A helical face of a transcription activator, and an antibody Fv fitted to it

The target is the HTH-type transcriptional activator rhaS, from Actinomycetes. The surface the binder covers is built mostly from helices, with a few loop residues at the edges. It mixes greasy and aromatic side chains with both acids and bases, so a binder has to bury oily groups there while keeping its charges in suitable company.

The target chain reads: MRTLTGAFVAATGVTPLQYQQDLRMGHAELPLATTDRAVEQVARDCGYADPRHFRRLFTHRYGVSPRAFRAAVA

The starting binder, an antibody Fv with a VH and a VL, reads: VH: QVQLKESGPDLVQPSQTLSLTCTVSGFSLTSLYVHWVRQPPGKGLEWVGTLFTFGPTIYNSALKSRLSISRDTSKNQVFLKLSSLETEDTAMYYCTRQNPDQPYGRYFDYWGQGTSVTVSS VL: DIQMTQTTSSLSASLGDRVTFSCRASQDIDNYVNWYQQKPDGTVKLLIFYASKLQSGVPSRFSGSGSGTDYSLTIANLEQEDFATYFCQQHFNIPATFGSGTKLEIK

In silico complex, binder last:
Amino acid sequence: MRTLTGAFVAATGVTPLQYQQDLRMGHAELPLATTDRAVEQVARDCGYADPRHFRRLFTHRYGVSPRAFRAAVA
Amino acid sequence: QVQLKESGPDLVQPSQTLSLTCTVSGFSLTSLYVHWVRQPPGKGLEWVGTLFTFGPTIYNSALKSRLSISRDTSKNQVFLKLSSLETEDTAMYYCTRQNPDQPYGRYFDYWGQGTSVTVSS
Amino acid sequence: DIQMTQTTSSLSASLGDRVTFSCRASQDIDNYVNWYQQKPDGTVKLLIFYASKLQSGVPSRFSGSGSGTDYSLTIANLEQEDFATYFCQQHFNIPATFGSGTKLEIK
Repeated sequence: MRTLTGAFVAATGVTPLQYQQDLRMGHAELPLATTDRAVEQVARDCGYADPRHFRRLFTHRYGVSPRAFRAAVA
Repeated sequence: QVQLKESGPDLVQPSQTLSLTCTVSGFSLTSLYVHWVRQPPGKGLEWVGTLFTFGPTIYNSALKSRLSISRDTSKNQVFLKLSSLETEDTAMYYCTRQNPDQPYGRYFDYWGQGTSVTVSS
Repeated sequence: DIQMTQTTSSLSASLGDRVTFSCRASQDIDNYVNWYQQKPDGTVKLLIFYASKLQSGVPSRFSGSGSGTDYSLTIANLEQEDFATYFCQQHFNIPATFGSGTKLEIK
């Protein structure tokens, strides 16, 4: 019998918790791509109190710093 | 269950625009990254660009001025457009995916079979 | 951009042999090296990620090693299906870059 979590992973490739975390970090993508808002403010708007923690998580997920991401997006 | 499949013309002329489609199944475009990678004949693989989960793209700097990557999430499709084609754009074109949430998840775990594109007069 | 160098363009070996492919990065990439197999028909498959981790479904005769700038892929007990080209790739940062590949020819 497949659990609800197992069905979610089969359908999406990630757990429900990972999906929620992706959505929170993903809220940074558009502000970084479309505005000049400070990275620290983007982090706070996405619910990250510590900008250093935000930068580490962002870099781990995207393979570039938030500043480098902003400079590189089309 | 996870599949990616590239489609589009196999022969195009210089100065025209290449339009390719990657059709995906077994995952959501809002959850994972899709990349385009190409391989000129007899040469190595070259990353073309990345479509991130919420729509932003990053392009290979050598191609950025001619390149557009977009998607239609309701149709499970990712698109590549490369304008002002040159013969050097002749290559096998692949779409491939990345799950950034996997531990050490900076790798391309599933690939399309590739579609061959020749740019010639 | 980080360059990935595979200096050997081709290798020849017999069924049952052990072969090793080498790859060097232009800077320390903290084990963010992946290895891919490309069959003659052009199909590409992930074998190894993060220098040494075996992808699900890949036979255990494949292994990866290395650190810093120097990385290796090893195939033990070569089989007919292993006739292919092998690419390393760094994904320490964007742009992700690939080596030029090493073609394995079975004698």

Residues are counted straight along each chain, not by an antibody numbering scheme. On the target, the greasy part of the surface includes L4, A7, F8, L30, A33, F69, A72 and V73. Y19 and Y62 add aromatic rings, D22 and E29 negative charge, and R61 positive charge. Both the complexes and the binding outcomes below are computer predictions made from modelled interfaces; nothing was measured. The starting Fv had no reliably modelled placement on the target, so its contacts can't be described. Each trial altered the best design so far, called the template here.

The first trial made the swap D101F in CDR-H3 of VH, trading an acid for a large aromatic ring. What D101 touched was unknown. Introduced into the binder, D101F gave a predicted affinity that was compromised, and the template stayed as it was. F101 had no dependable placement either, so the contacts don't explain the drop.

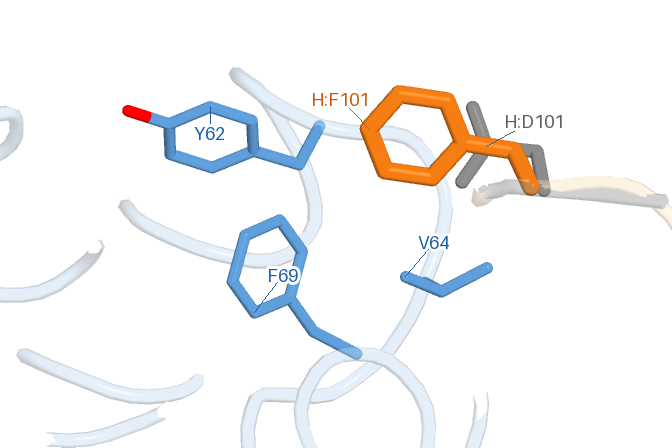
VH D101F, with the old side chain in gray, the new one in orange and the target's Y62, V64 and F69 in blue; the old binder is laid onto the new pose. These views use one predicted model apiece and draw its polar contacts as dashes; some don't hold up in repeat predictions, and the text doesn't count them.

Next came S28D in CDR-H1 of VH, which puts a negative charge where a small polar residue had been. Again the old contacts were unknown. What S28D did, basically, was leave predicted binding about as it was, and it was not carried forward. The model placed D28 no more reliably than S28, and offers no reason.

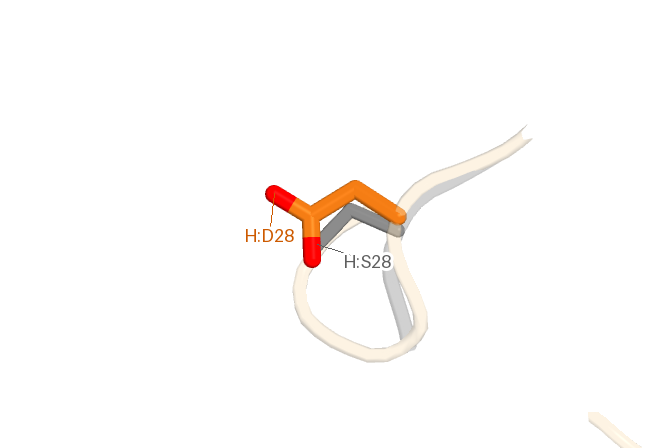
VH S28D, with the old binder laid onto the new pose and no target residue close enough to be drawn.

The third trial tested I58Y in CDR-H2 of VH, a greasy branched side chain replaced by a bigger ring with a hydroxyl. I58 had no dependable contacts to compare. The I58Y variant was predicted to be a weaker binder than the template, which was kept. Y58 had no trustworthy placement, so the cause stays open.

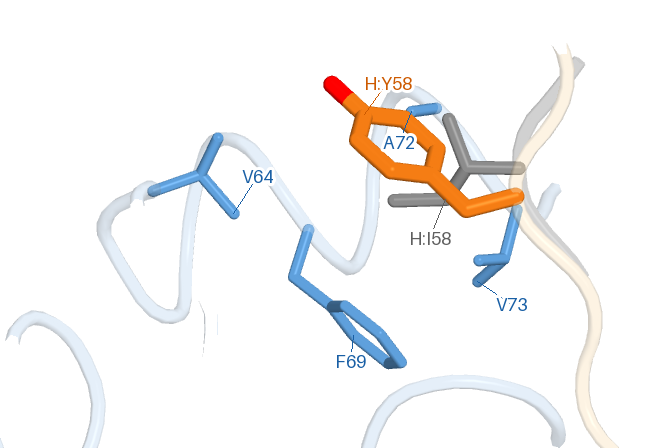
VH I58Y beside the target's V64, F69, A72 and V73.

The swap in the following trial was Y33F in CDR-H1 of VH, which removes a hydroxyl and keeps the ring. The contacts of Y33 were unknown. It was Y33F that was being evaluated, and the resulting binder was predicted to be a far tighter binder of the target than the template. It became the new template. The complex now had a confident pose, with F33 packed against the target's Y62. A plain ring probably suits that aromatic neighbor, with no hydroxyl to strip of water.

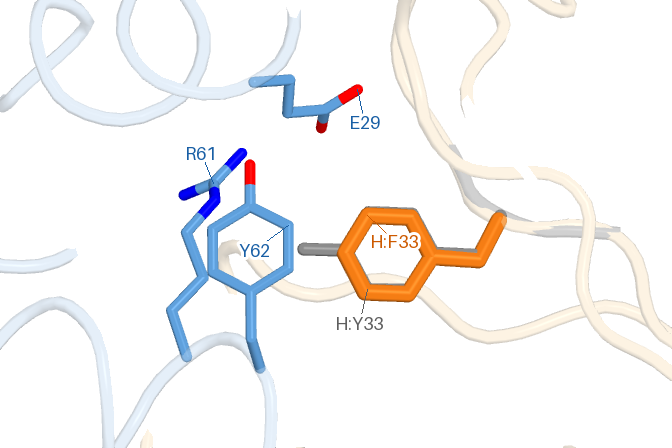
VH Y33F near the target's E29, R61 and Y62, with the old binder laid onto the new pose.

With F33 in place, S31R in CDR-H1 of VH was paired with N93H in CDR-L3 of VL. S31 had made no lasting contact, and N93 only grazed the target's G63. What S31R/N93H did to predicted binding, relative to the template, was reduce it, so neither swap was kept. R31 lay against Y19, while H93 still only grazed G63. Elsewhere P103 of VH lost F8 and P16, P100 lost its backbone H-bond to Y19, and D101 came near the target's D22, a like charge. The new arginine contact probably didn't repay those losses.

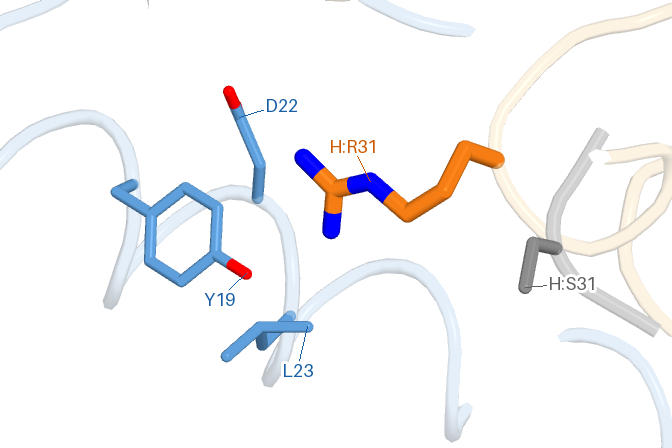
VH S31R and the target's Y19, D22 and L23.

I58D then put an acid at the CDR-H2 position of VH where I58 packed on the target's F69, A72 and V73. Introduced into the binder, I58D gave a predicted affinity that was severely compromised, and I58 stayed. D58 had no reliable placement. A charged group is likely a poor match for such a greasy patch.

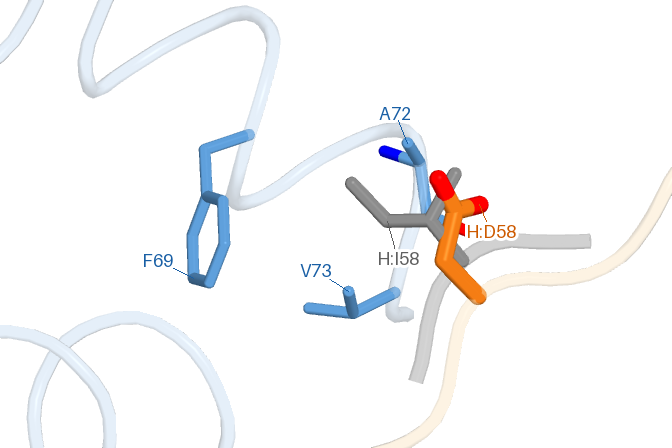
VH I58D at the target's F69, A72 and V73.

S31R was next made alone in VH, again from a serine without steady contact. What S31R did, basically, was reduce predicted binding, and the template was unchanged. R31 packed on Y19 and formed a salt bridge with D22, yet the P103 contacts with F8 and P16 were lost again, as was the P100 backbone H-bond to Y19. One good charge pair seemingly didn't make up for the disturbance in CDR-H3.

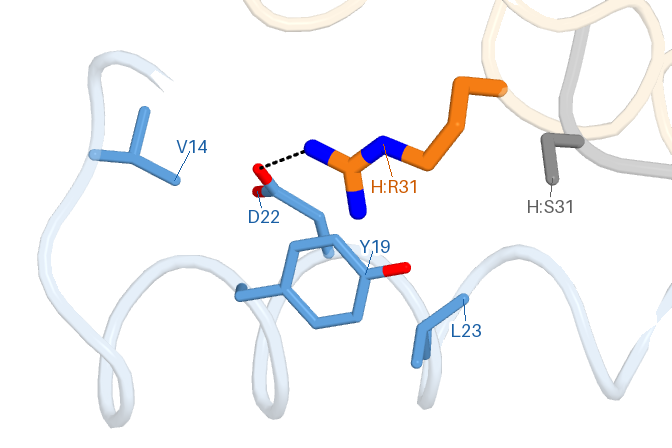
VH S31R, made alone, with the target's V14, Y19, D22 and L23.

Two VH swaps came together in the next trial, P56V in CDR-H2 and D101F in CDR-H3. P56 packed on the target's E29, L30, A33, F69 and V73, and D101 held a salt bridge with R61. The P56V/D101F variant was predicted to be a much weaker binder than the template, which was retained. V56 kept all of P56's packing and gained a backbone H-bond to E29, while F101 packed on Y19 and R61. Losing the charge pair with R61 may have hurt, though the trial can't divide the blame.

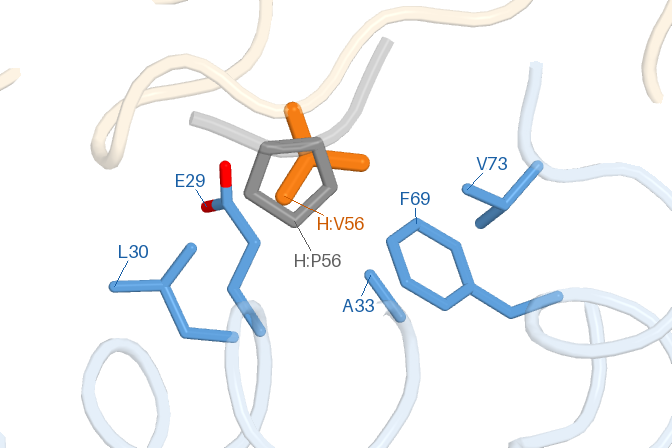
VH P56V over the target's E29, L30, A33, F69 and V73.

F33K and Y104F, both in VH, followed. F33 packed on the target's Y62; Y104, in CDR-H3, packed on L4, F8 and H60 and made a backbone H-bond to H60. What F33K/Y104F did to predicted binding, relative to the template, was reduce it greatly, and both original residues stayed. Neither new residue could be placed with confidence. Lysine gives up the aromatic ring facing Y62, a likely cost, but the share due to Y104F is unknown.

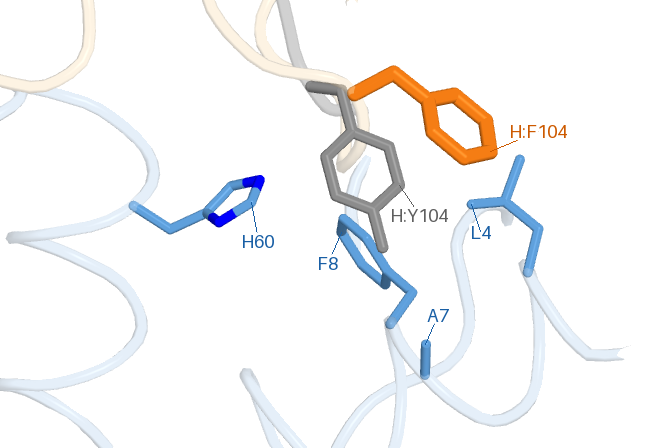
VH Y104F near the target's L4, A7, F8 and H60, with the variant laid onto the earlier design's pose.

Another VH pair was I58V with P103N. I58 sat on the target's F69, A72 and V73, and P103 packed on F8, P16, Y19 and Q20. It was I58V/P103N that was being evaluated, and the resulting binder was predicted to be a looser binder of the target than the template, so the pair was dropped. The whole pose shifted. V58 reached only A72, N103 just brushed H60, and the D101 salt bridge with R61 disappeared. A smaller side chain and a polar one probably cover this greasy surface less well, but the two effects can't be separated.

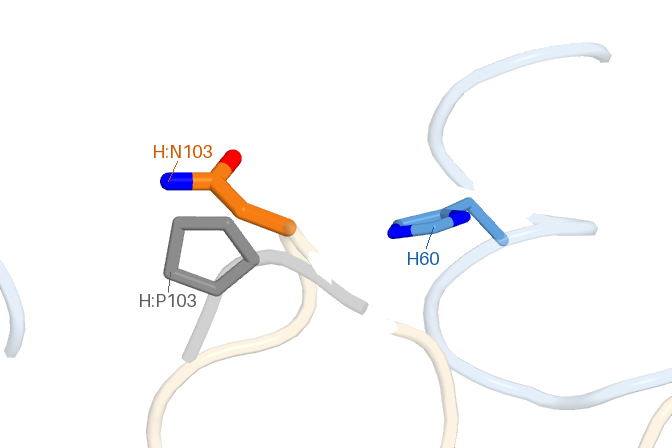
VH P103N and the target's H60, with the old binder laid onto the new pose.

G55V in CDR-H2 of VH was then combined with I94P in CDR-L3 of VL. G55 only skimmed the target's E29, while I94 packed on V64. Introduced into the binder, G55V/I94P gave a predicted affinity that was badly compromised, and the template stood. Neither new residue had a dependable placement. Losing isoleucine's contact with V64 may have contributed, as may the added bulk at G55.

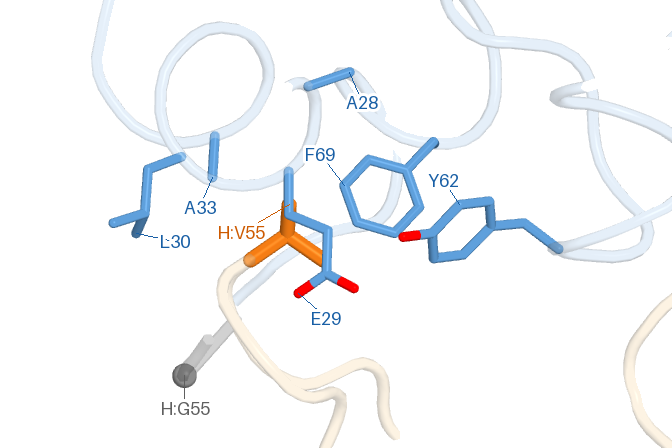
VH G55V near the target's A28, E29, L30, A33, Y62 and F69, with the variant laid onto the earlier design's pose.

F54G, in CDR-H2 of VH, took away an entire aromatic side chain. F54 packed on the target's G26 and L30, and its backbone made an H-bond to E29. The F54G variant was predicted to be about the same as the template in binding, and the template kept F54. G54 held on to the backbone H-bond and lost only the packing, which suggests that the ring contributed little.

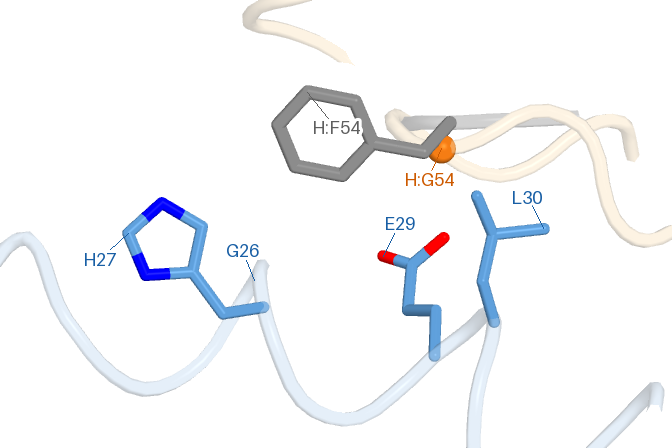
VH F54G by the target's G26, H27, E29 and L30.

I58L tried a side chain of the same size but different branching at I58 of VH, which packed on the target's F69, A72 and V73. What I58L did, basically, was reduce predicted binding, and isoleucine remained. L58 still met A72 and V73 but not F69, and Y104 lost its contacts with H60. Shape, and not just greasiness, probably matters here.

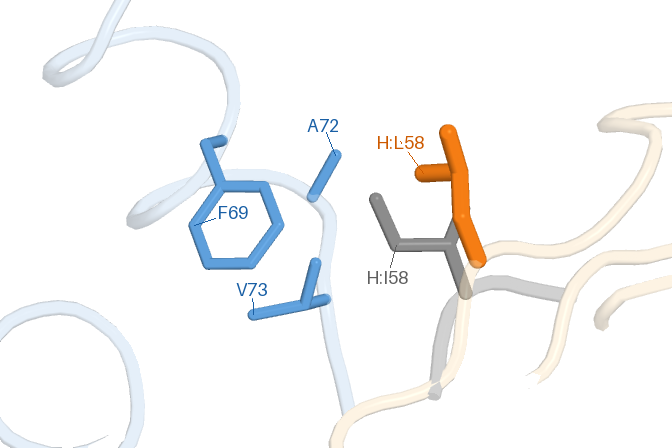
VH I58L against the target's F69, A72 and V73.

In CDR-L3 of VL, I94Y replaced the isoleucine that packed on the target's V64. It was I94Y that was being evaluated, and the resulting binder was predicted to be a far looser binder of the target than the template, which stayed in place. Y94 packed on G63 instead of V64, while in VH, I58 lost F69 and P103 lost F8. The larger ring is probably too bulky for this spot.

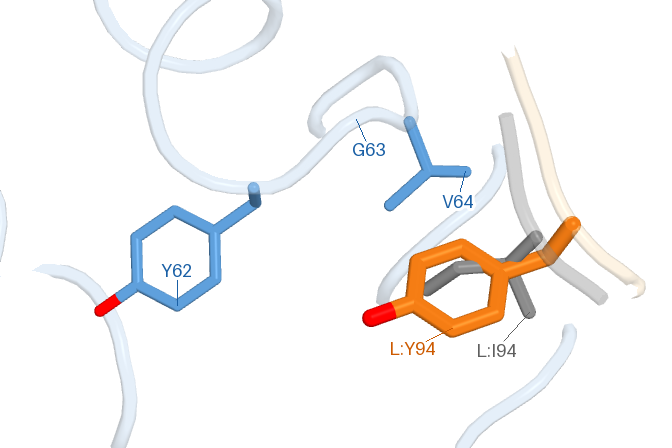
VL I94Y and the target's Y62, G63 and V64.

P103G in CDR-H3 of VH was joined by F92Y in CDR-L3 of VL. P103 packed on the target's F8, P16, Y19 and Q20, whereas F92 only grazed G63. What P103G/F92Y did to predicted binding, relative to the template, was essentially nothing, and neither swap was adopted. Both new residues lacked steady contacts and the pose moved. D101 lost its salt bridge with R61, but S28 and S31 of VH gained H-bonds to T12, which may have offset the losses.

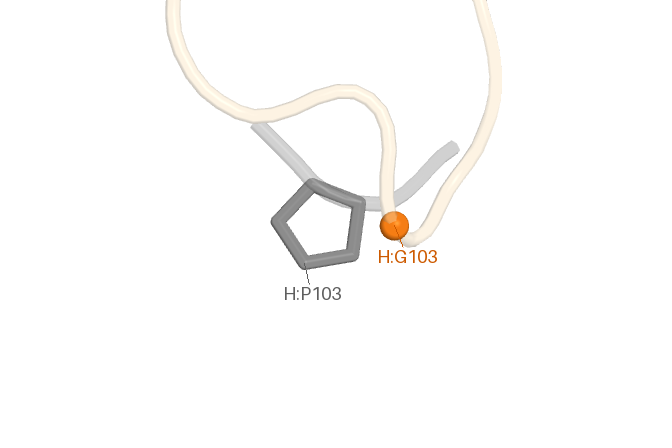
VH P103G, with the old binder laid onto the new pose and no target residue close enough to be drawn.

The next pair was F52I in CDR-H2 of VH and I94S in CDR-L3 of VL. F52 packed on the target's Y62 and F69, and I94 on V64. The F52I/I94S variant was predicted to be a far weaker binder than the template, so both old residues were kept. Neither replacement was placed reliably. Each swap gives up greasy or aromatic surface, a plausible cause, though their shares are unknown.

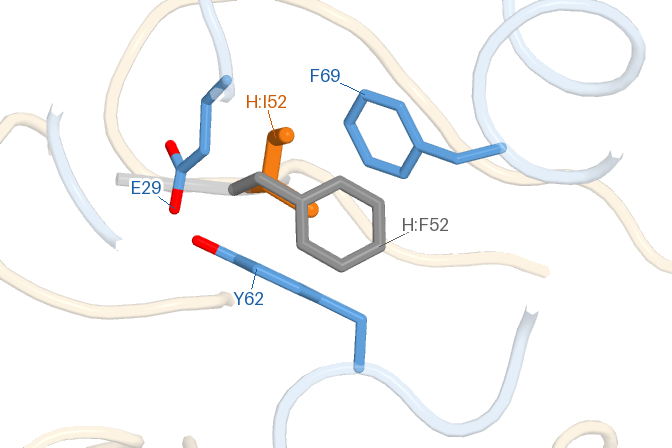
VH F52I near the target's E29, Y62 and F69.

The last trial brought back F54G in VH, this time with D101Q in CDR-H3. F54 packed on the target's G26 and L30, with a backbone H-bond to E29, and D101 held its salt bridge with R61. Introduced into the binder, F54G/D101Q gave a predicted affinity that was improved, and both swaps entered the template. G54 kept the backbone H-bond. The Q101 side chain made H-bonds to R61 and to the backbone of Q20 and D22. Since F54G alone had changed little, the gain probably rests on D101Q, whose neutral side chain can sit near D22 without repulsion.

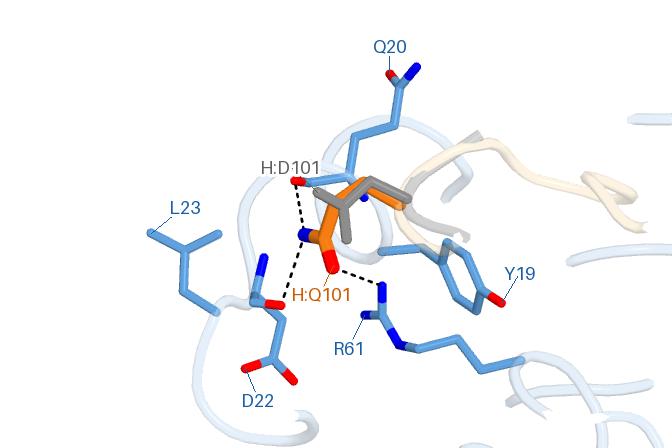
VH D101Q among the target's Y19, Q20, D22, L23 and R61.

The overall best design is therefore the starting Fv with Y33F, F54G and D101Q in VH and an unchanged VL. It was predicted to bind far better than the start, through a confidently modelled interface.

The final binder reads: VH: QVQLKESGPDLVQPSQTLSLTCTVSGFSLTSLFVHWVRQPPGKGLEWVGTLFTGGPTIYNSALKSRLSISRDTSKNQVFLKLSSLETEDTAMYYCTRQNPQQPYGRYFDYWGQGTSVTVSS VL: DIQMTQTTSSLSASLGDRVTFSCRASQDIDNYVNWYQQKPDGTVKLLIFYASKLQSGVPSRFSGSGSGTDYSLTIANLEQEDFATYFCQQHFNIPATFGSGTKLEIK

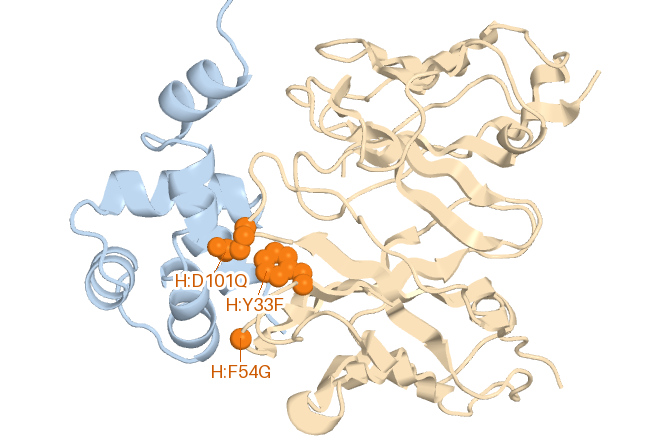
The whole final complex, with the target in pale blue, the binder in pale orange and the side chains that differ from the start as orange spheres.

What this target wants, as far as the predictions go, is a greasy and aromatic core with neutral polar groups beside it. They favor phenylalanine at position 33 of VH, against Y62; tyrosine was far worse there, and lysine failed in a paired trial. They favor isoleucine at 58 of VH, over F69, A72 and V73. Aspartate did worst there, leucine and tyrosine also lost ground, and valine was tried only alongside another swap. Isoleucine at 94 of VL, on V64, also looks important: tyrosine alone was far worse, and proline and serine each fell within a pair.

At 101 of VH the predictions favor glutamine, which can H-bond around R61 and D22 without bringing a charge; phenylalanine is best avoided. F52 and Y104 of VH appear to be useful packing residues, but they were changed only in pairs. Position 54 needs little more than its backbone, and P103 makes broad contacts yet may be replaceable if the pose can adjust. An arginine at 31 of VH is not favored, even with D22 within reach. In general, the predictions advise against putting charge on the greasy patch, and against trading a well-fitted side chain for one that merely adds a contact.